How does a small, soluble protein take hold of a surface where greasy side chains lie among polar and charged ones? Covering hydrocarbon is favorable, but any polar group stripped of water needs a new partner. That was the problem posed by a largely helical site on ABC-three component system middle component 6, from Mycoplasmopsis primatum.

The target sequence: MILPNKYIYLTESYYGLGALILQIIGKKKMTIDVIWEKFKEKYTPDNIYSFPNLQKILCTLIFLFTIKILNVNDKGEIYNENLEFNNL

The starting binder, a nanobody: QVQLQESGGGLVQAGGSLRLSCAASGTIDSIKSIGWYRQAPGKERELVAGILLKIIRIYADSVKSRFTISRDNAKNTVYLQMNSLKPEDTAVYYCAAKIVGYGIYQYWGQGTQVTVSS

A model of the two together, with the target as the first chain:
């Protein structure tokens, strides 16, 4: 898909960063501030080849919400919808 | 399809306040995030504050306790209340919206100058 190469690249990039964010969240519910602080605690510019800025985190969250992996509750806490209790 | 028009910039003394406005028009139902970026001379453009999915507010660490982003749903307008302004907040402030279609697209306003004098 030559014309949508941009879309394939963005999806692959945000999918990789998305996997790291999903590891941070796990089965918990977190605000965006907590996710970002825990991400910075777990990863540093020394151990990630391309450390993301806040804009990259924003785009990754938009991607994960768009494909219905993440949701948000009325307290503004983000959670992984696919790890609901009825999956246990 | 999305048009963004900023207003509210200007000159203010350190410690002062400004409120920026961004009126959105066009295919606004497709907007997944909307917010503010800034660019100071000789620096790269940075995200200042945004609203994701109408609910999640995101702030750069440098502005978190001083700036408040809000939305007037009836007017399709996003506001940035900037309190306790510092000289380092001097920049051109851009409204930007992200739309999801066959990709993630970002639309920009023209920018509004904010100058904070010491």
């Amino acid at each position: 898909m030559i014309l949508p190469n941009k879309y394939i690249y963005l999806t692959e990039s945000y999918y990789g960063l998305g996997a790291l964010i999903l590891q941070i969240i796990g089965k918990k519910k977190m605000t965006i501030d907590v996710i970002w602080e825990k991400f910075k605690e777990k990863y540093t510019p020394d151990n990630i080849y391309s450390f993301p800025n806040l804009q990259k985190i924003l785009c990754t969250l938009i991607f994960l919400f768009t494909i219905k992996i993440l949701n948000v509750n009325d307290k503004g806490e983000i959670y992984n919808e696919n790890l609901e209790f009825n999956n246990l | 399809q999305v048009q963004l028009q900023e207003s509210g910039g200007g000159l203010v003394q350190a410690g002062g306040s400004l409120r920026l406005s961004c009126a959105a028009s066009g295919t606004i139902d497709s907007i997944k995030s909307i917010g503010w970026y800034r660019q100071a001379p000789g620096k790269e453009r940075e995200l200042v504050a945004g609203i994701l999915l109408k609910i999640i507010r995101i702030y750069a660490d440098s502005v978190k306790s001083r700036f408040t982003i809000s939305r007037d749903n009836a007017k399709n307008t996003v506001y940035l209340q900037m309190n306790s302004l510092k000289p380092e907040d001097t920049a051109v402030y851009y409204c930007a919206a992200k739309i999801v279609g066959y990709g993630i697209y970002q639309y920009w306003g023209q920018g509004t100058q904010v100058t904070v004098s010491s």

Every structure and binding effect described here was inferred by computation, and none was measured. Residues are numbered sequentially along each chain, with no antibody numbering scheme, and CDR1, CDR2 and CDR3 are the nanobody's variable loops. Each variant was made from, and compared with, the current lead, initially the starting binder.

## Variant 1: Gly103Asp and Ile104Pro

The Gly103Asp, Ile104Pro variant was predicted to bind less strongly. In CDR3, Ile104 had rested against the target's Tyr14, while Gly103 had no lasting partner. The variant could not be placed reliably on the target. Both mutations restrict the backbone, so either may have disturbed the loop's shape.

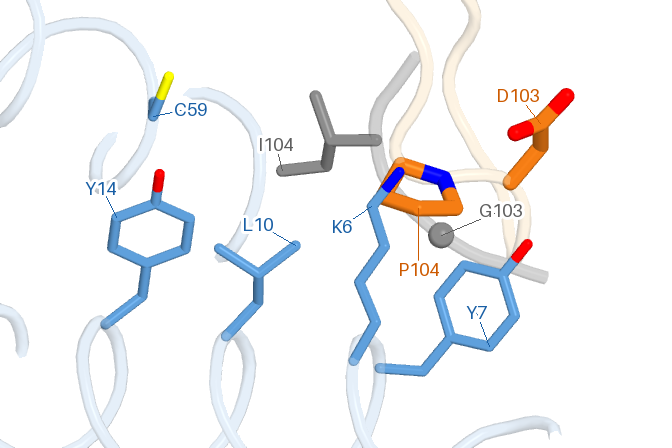
Ile104Pro and Gly103Asp overlaid on the lead's pose near target Tyr7 and Tyr14, with old side chains gray, new ones orange and target residues blue. The close-ups each come from a single predicted structure, whose polar contacts are dashed; the description keeps to bonds found in a majority of the models.

## Variant 2: Ser33Tyr and Ile58Trp

For binding, Ser33Tyr with Ile58Trp was predicted to be harmful. Ser33 in CDR1 had grazed target Leu58 and Ile62, and Ile58 in CDR2 had nestled against target Ile32, Leu54 and Leu58. No trustworthy arrangement emerged afterward, perhaps because one or both rings were too bulky.

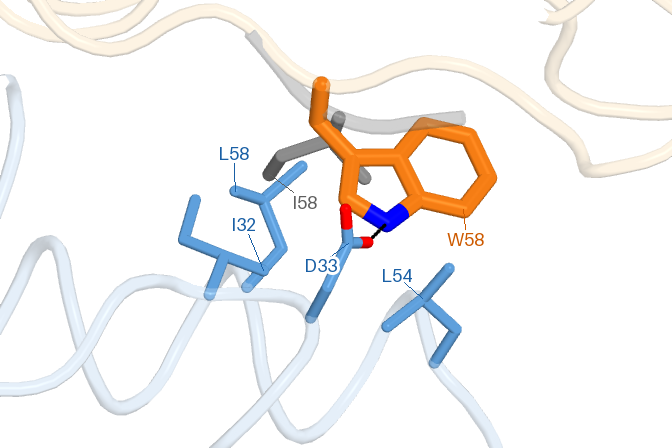
Ile58Trp beside target Ile32, Asp33, Leu54 and Leu58.

## Variant 3: Lys32Leu and Tyr102Leu

With Lys32Leu and Tyr102Leu, the binder's modelled hold was weaker. Lys32 in CDR1 had leaned on target Ile62, and Tyr102 in CDR3 on target Tyr7. The variant's position was uncertain, leaving no new contacts to explain the loss.

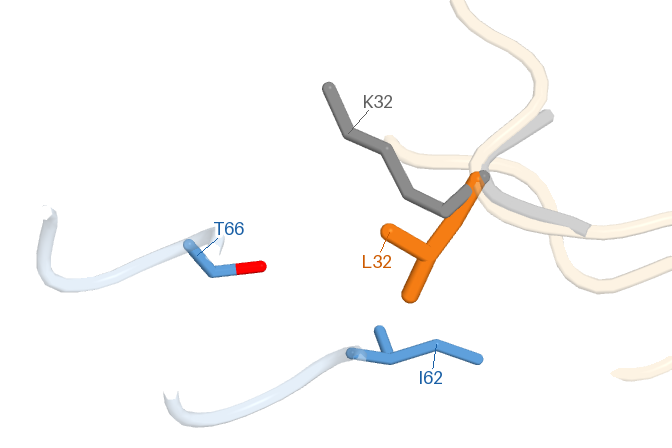
Lys32Leu overlaid on the lead's pose near target Ile62 and Thr66.

## Variant 4: Ser33Met and Lys98Val

The Ser33Met, Lys98Val variant was expected to bind about as strongly, and was not kept. Met33 settled against target Leu58, which serine had only brushed. In CDR3, Lys98 had spanned target Leu58, Cys59 and Ile62, whereas the shorter valine reached only Ile62. Gain and loss may have cancelled.

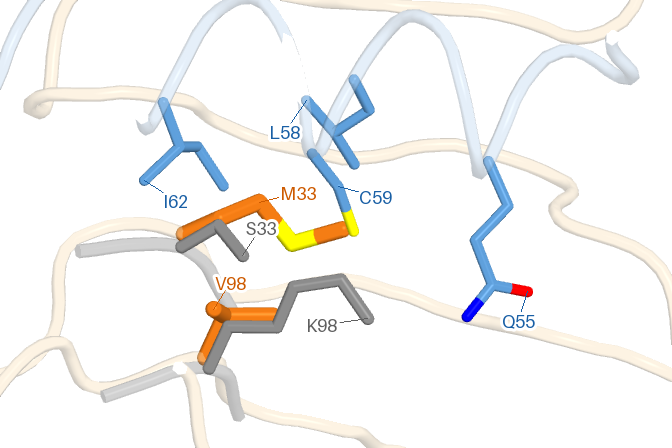
Lys98Val and Ser33Met facing target Leu58, Cys59 and Ile62.

## Variant 5: Ile55Val and Lys98Tyr

Ile55Val with Lys98Tyr was predicted to benefit binding, and this variant became the current lead. Tyr98 kept lysine's contacts with target Leu58, Cys59 and Ile62 and added a hydrogen bond to target Gln55. A hydroxyl-tipped ring plausibly suited this mixed surface, although neither mutation was tested alone. In CDR2, Val55 still met target Val72. Elsewhere, binder Ile104 gained target Phe63, while binder Lys32 and Leu52 lost target Ile62.

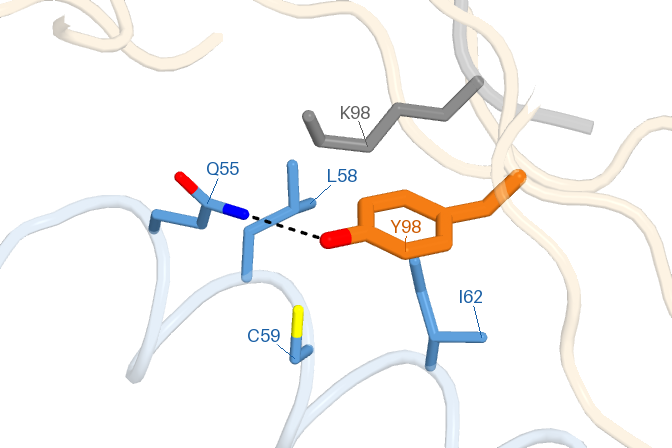
Lys98Tyr beside target Gln55, Leu58, Cys59 and Ile62.

## Variant 6: Ile58Arg and Tyr98Asn

With Ile58Arg and Tyr98Asn, the computed hold was far weaker. Binder Ile58 had covered target Ile32 and Leu54, and Tyr98 had supplied packing and the bond to target Gln55. The variant found no dependable placement. A charge facing hydrocarbon was a plausible cause, possibly compounded by the missing ring.

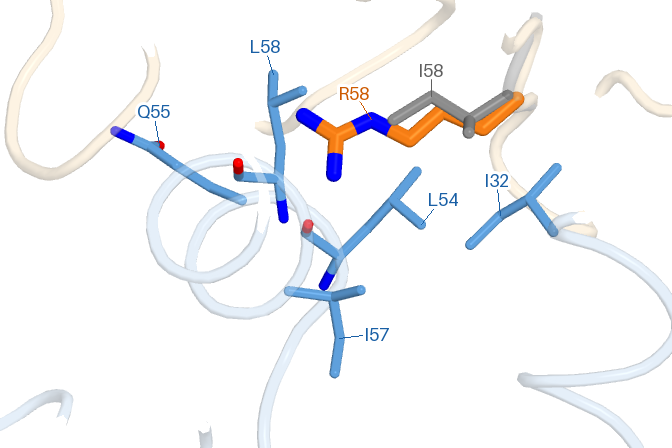
Ile58Arg overlaid on the lead's pose near target Ile32, Leu54 and Leu58.

## Variant 7: Gly103Asp and Tyr107Arg

The Gly103Asp, Tyr107Arg variant was expected to bind about as well, so the lead stayed. In CDR3, Gly103 had skimmed target Tyr7 and Tyr107 had lain against target Pro4, but neither replacement made steady contact. Binder Tyr105 lost target Tyr7, while binder Leu52 regained target Ile62. This tolerance of aspartate made proline the likelier culprit in variant 1.

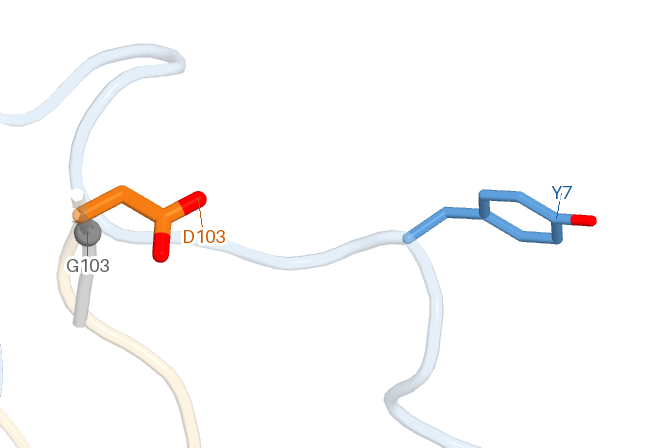
Gly103Asp near target Tyr7.

## Variant 8: Leu52Lys and Leu53Tyr

Leu52Lys with Leu53Tyr was predicted to harm binding greatly. In CDR2, Leu52 had sat against target Leu58, Leu61 and Phe65, with Leu53 also on Phe65. The new complex could not be modelled with confidence. That nonpolar patch presumably offered a lysine nothing in return for shedding water, though the tyrosine may also have contributed.

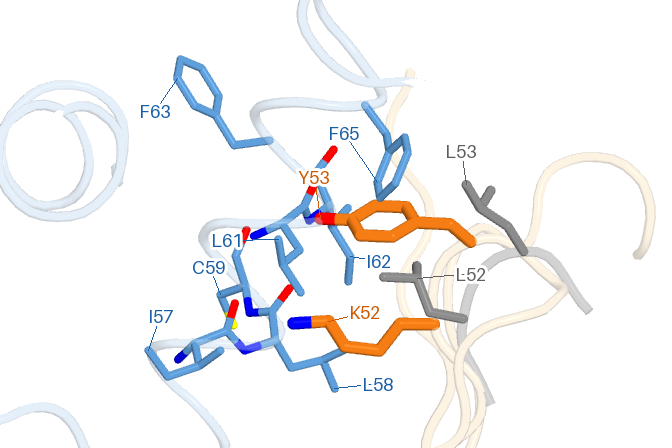
Leu52Lys and Leu53Tyr overlaid on the lead's pose near target Leu58, Leu61 and Phe65.

## Variant 9: Leu52Asn and Ile104Thr

With Leu52Asn and Ile104Thr, the expected hold was much weaker. Binder Leu52 had occupied that same patch, and Ile104 had engaged target Ile62 and Phe63. Where the variant sat was unclear, but both mutations made hydrophobic contact residues more polar, which likely reduced the reward for burying them.

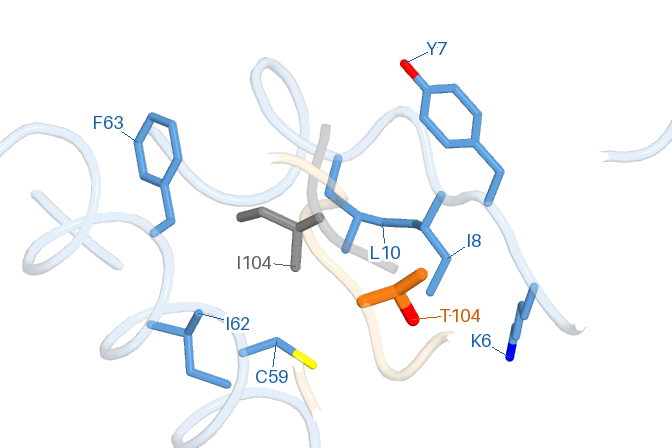
Ile104Thr overlaid on the lead's pose near target Leu10, Ile62 and Phe63.

## Variant 10: Ile58Leu and Tyr59Lys

The Ile58Leu, Tyr59Lys variant was predicted to bind more strongly, and became the current lead. The binder's new Leu58 retained target Ile32 and Leu54 and also reached the target's own Leu58. Lys59, like the tyrosine, merely grazed target Leu54. Leucine branches farther from the backbone and may have fitted better, though the pair shared the credit. The gain came despite a lost salt bridge from binder Lys64 to target Asp33, and lost packing of binder Ile104 and Tyr105 against target Phe63 and Tyr7, respectively.

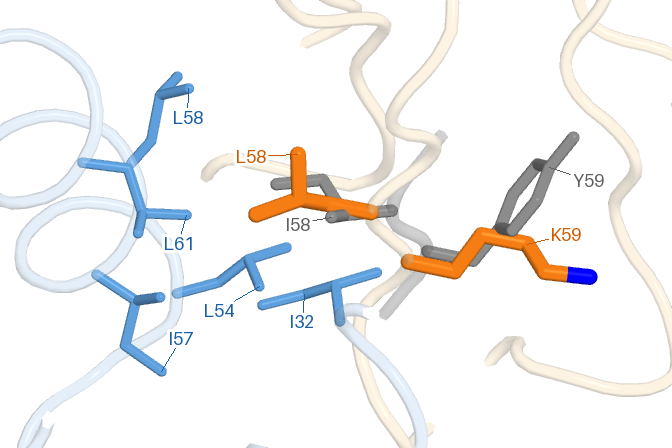
Ile58Leu and Tyr59Lys beside target Ile32, Leu54 and Leu58.

## Variant 11: Leu52Met and Ile104Met

For modelled binding, Leu52Met with Ile104Met was harmful. Met52 kept leucine's partners and added target Ile62, while Met104 kept target Ile62 but lost target Leu10. That loss, or the cost of ordering flexible methionines, may have outweighed the added contact.

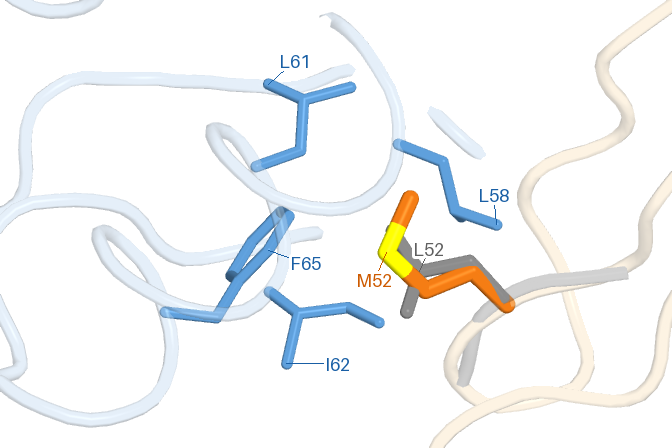
Leu52Met against target Leu58, Leu61, Ile62 and Phe65.

## Variant 12: Val55Thr and Tyr98Glu

With Val55Thr and Tyr98Glu, the predicted hold was essentially unchanged, and the lead stayed. Val55 had pressed on target Val72 and Gly76, whereas threonine only brushed Val72. Glu98 retained target Ile62 but gave up Leu58, Cys59 and the Gln55 hydrogen bond. Binder Ser33 gained target Leu58, yet the contacts did not really explain such tolerance.

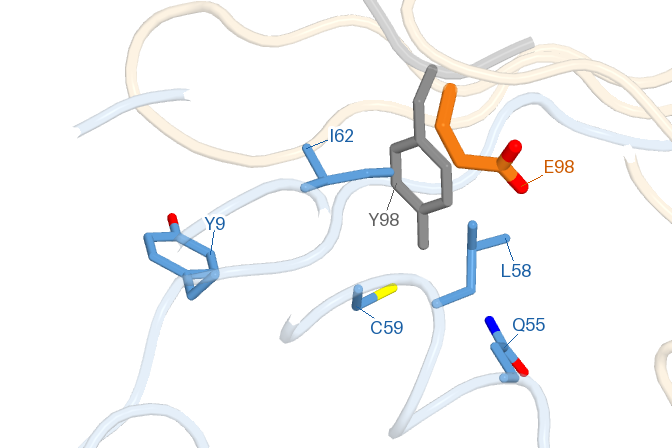
Tyr98Glu near target Gln55, Leu58, Cys59 and Ile62.

## Variant 13: Ile28Thr and Ser30Leu

The Ile28Thr, Ser30Leu variant was expected to bind more tightly, and took over as the current lead. Neither CDR1 position touched the target steadily, before or after. An effect on loop shape was conceivable, but the contacts gave no explanation.

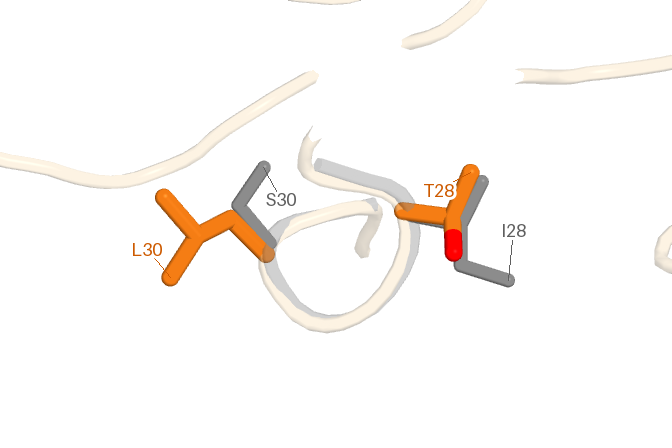
Ile28Thr and Ser30Leu, with no target residue close enough to draw.

## Variant 14: Leu58Ile and Tyr107Phe

Leu58Ile with Tyr107Phe was computed to impair binding. Isoleucine still met target Ile32, Leu54 and Leu58, and position 107 had no lasting contact either way. However, binder Leu53 lost target Val72, and binder Asp61 came near the similarly charged target Glu37. This suggested a subtle shift in seating, consistent with a preference for leucine at binder position 58.

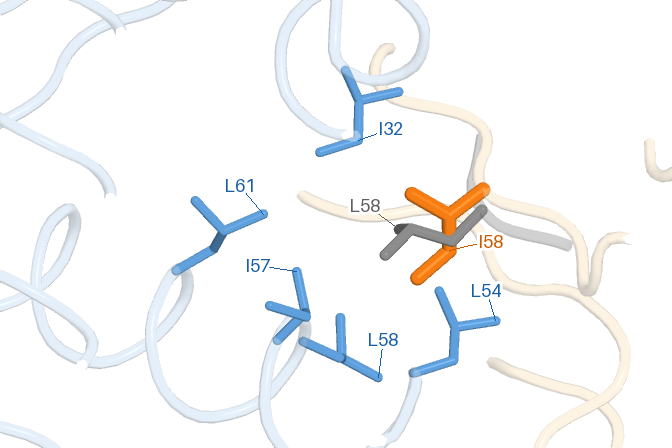
Leu58Ile beside target Ile32, Leu54 and Leu58.

## Variant 15: Arg57Trp and Lys59Met

With Arg57Trp and Lys59Met, the modelled hold was far weaker. These CDR2 residues had only skimmed target Ile32 and Leu54, respectively, and the variant had no convincing placement. Such light contacts could not account for the drop, though replacing charged side chains at the rim with hydrophobic ones may have mattered.

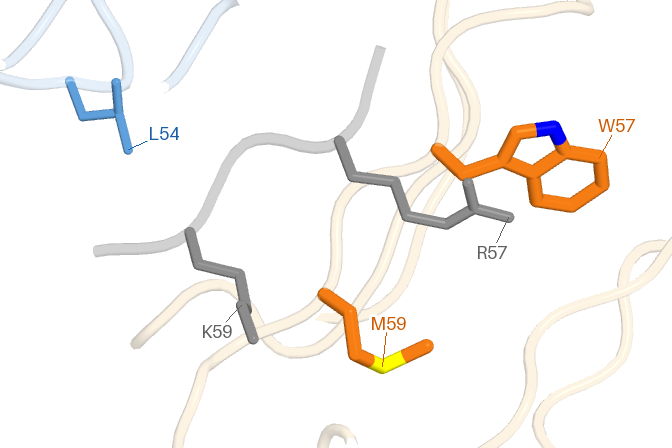
Arg57Trp and Lys59Met near target Leu54.

## Variant 16: Val55Ile and Ile56Leu

The Val55Ile, Ile56Leu variant was expected to bind much less strongly. Ile55 kept target Val72 but lost Gly76, which Leu56 added to its position's existing target partners, Ile32, Phe65, Val72 and Ile78. Binder Leu53 lost target Val72. These modest changes hardly explained so large an effect. Since the starting binder had carried Ile55, suspicion fell on side-chain shape at position 56.

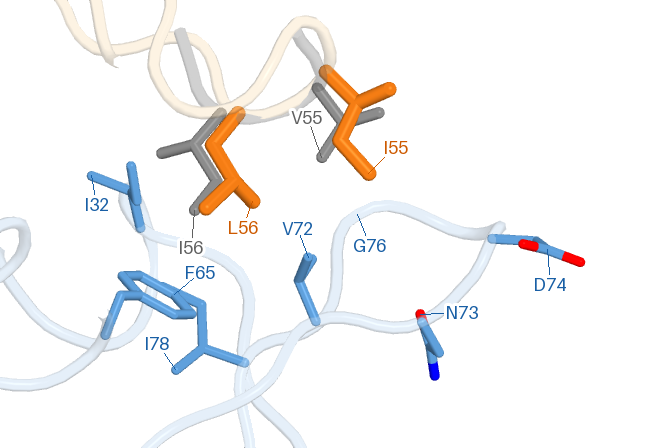
Ile56Leu and Val55Ile among target Ile32, Phe65, Val72, Gly76 and Ile78.

## Variant 17: Lys59Phe and Tyr105Trp

Lys59Phe with Tyr105Trp was predicted to hurt binding. Position 59 still only grazed target Leu54, but Trp105 lost tyrosine's contact with target Tyr7. The hydrogen bond from binder Tyr37 to target Gln55 also disappeared, as did packing of binder Leu53 and Ile104 against target Val72 and Ile62, respectively. Binder Lys64 regained its salt bridge with target Asp33, but the larger ring may have displaced CDR3.

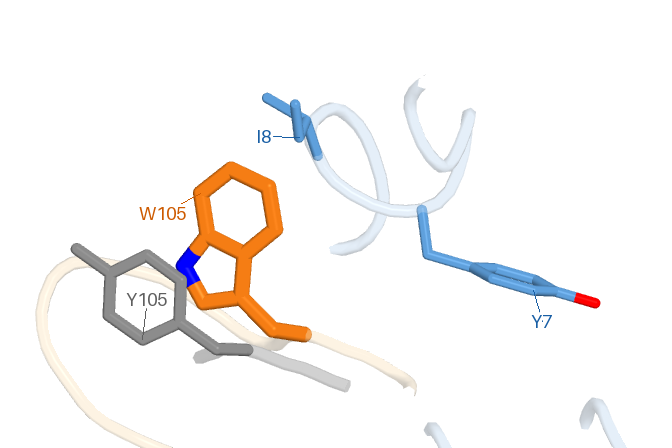
Tyr105Trp near target Tyr7 and Ile8.

## Variant 18: Ile34Met and Gln106Met

With Ile34Met and Gln106Met, the expected hold was weaker. Position 34 in CDR1 had no steady partner in either form. In CDR3, Gln106 had brushed target Gln55, and methionine added only glancing contacts with target Asn5 and Lys6, polar company for a hydrophobic side chain. Binder Leu53 lost target Val72, but the cause of the decline remained unclear.

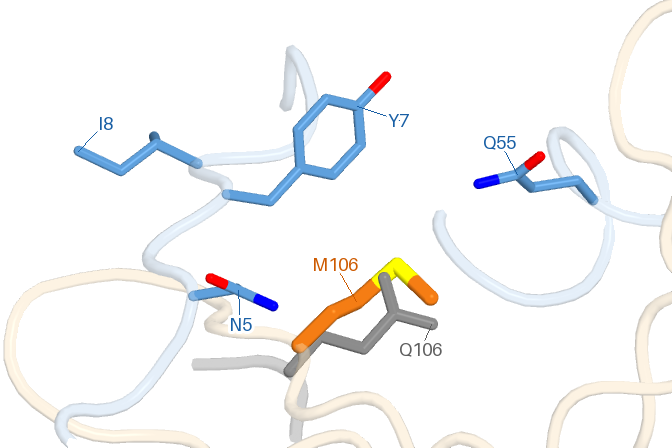
Gln106Met near target Asn5, Tyr7, Ile8 and Gln55.

## Variant 19: Lys59Tyr and Ile99Thr

The Lys59Tyr, Ile99Thr variant was predicted to bind about as strongly, and was not kept. Position 59 still skimmed target Leu54, and position 99 in CDR3 remained without steady contact. Binder Lys64 recovered its salt bridge with target Asp33, while binder Leu58 lost target Leu58, possibly an even trade.

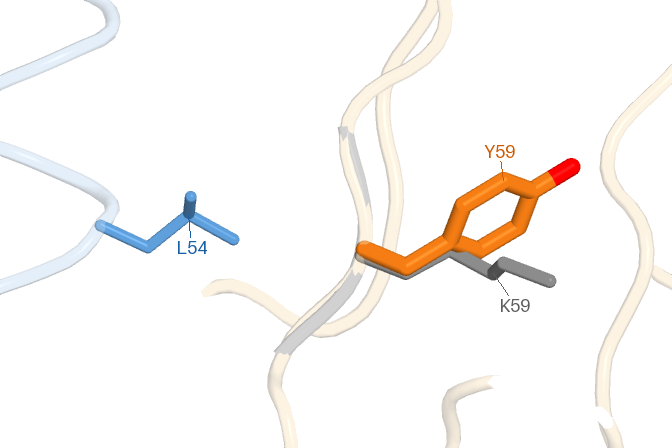
Lys59Tyr near target Leu54.

## What this target wanted

The best design overall was variant 13, carrying Ile28Thr, Ser30Leu, Ile55Val, Ile58Leu, Tyr59Lys and Lys98Tyr. It was predicted to bind far better than the starting nanobody, with moderate confidence in the modelled interface.

Its sequence: QVQLQESGGGLVQAGGSLRLSCAASGTTDLIKSIGWYRQAPGKERELVAGILLKVIRLKADSVKSRFTISRDNAKNTVYLQMNSLKPEDTAVYYCAAYIVGYGIYQYWGQGTQVTVSS

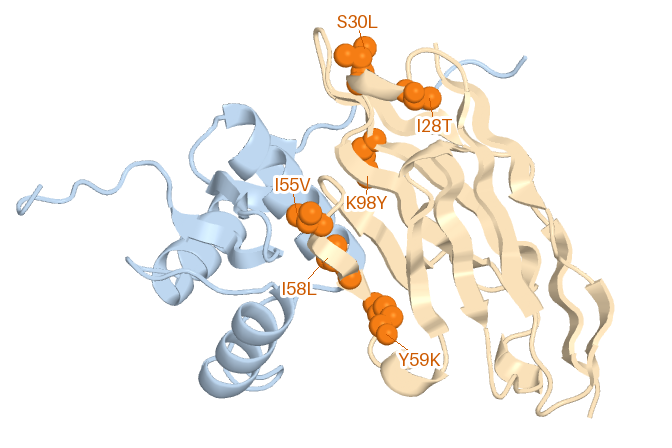
The whole final complex, with the target pale blue, the binder pale orange and side chains that differ from the start as orange spheres.

The predictions favored an aliphatic CDR2 laid over the target's hydrophobic face. Binder Leu52 covered target Leu58, Leu61 and Phe65. Binder Leu53, Val55 and Ile56 together covered target Ile32, Phe65, Val72, Gly76 and Ile78, while binder Leu58 and framework Leu47 shared target Leu54 and Leu58. Shape seemed to count, with leucine preferred at binder positions 52 and 58 and isoleucine at 56.

Around that core, binder Tyr37 and Tyr98 hydrogen-bonded to target Gln55, and binder Asp61 paired with target Lys40. Tyr98 also lay along the target's helix, although it appeared replaceable. Further along CDR3, the favored design had aliphatic Ile104 against target Leu10 and Ile62, and aromatic Tyr105 against target Tyr7.

Because mutations came in pairs, advice on any single position remained an inference. Within that limit, the predictions favored avoiding charged or polar side chains at binder positions 52 and 58, tryptophan at 57, 58 or 105, and replacements for Ile104. They favored closely fitted, medium-sized hydrophobic side chains in the core over extra bulk or grease at the rim.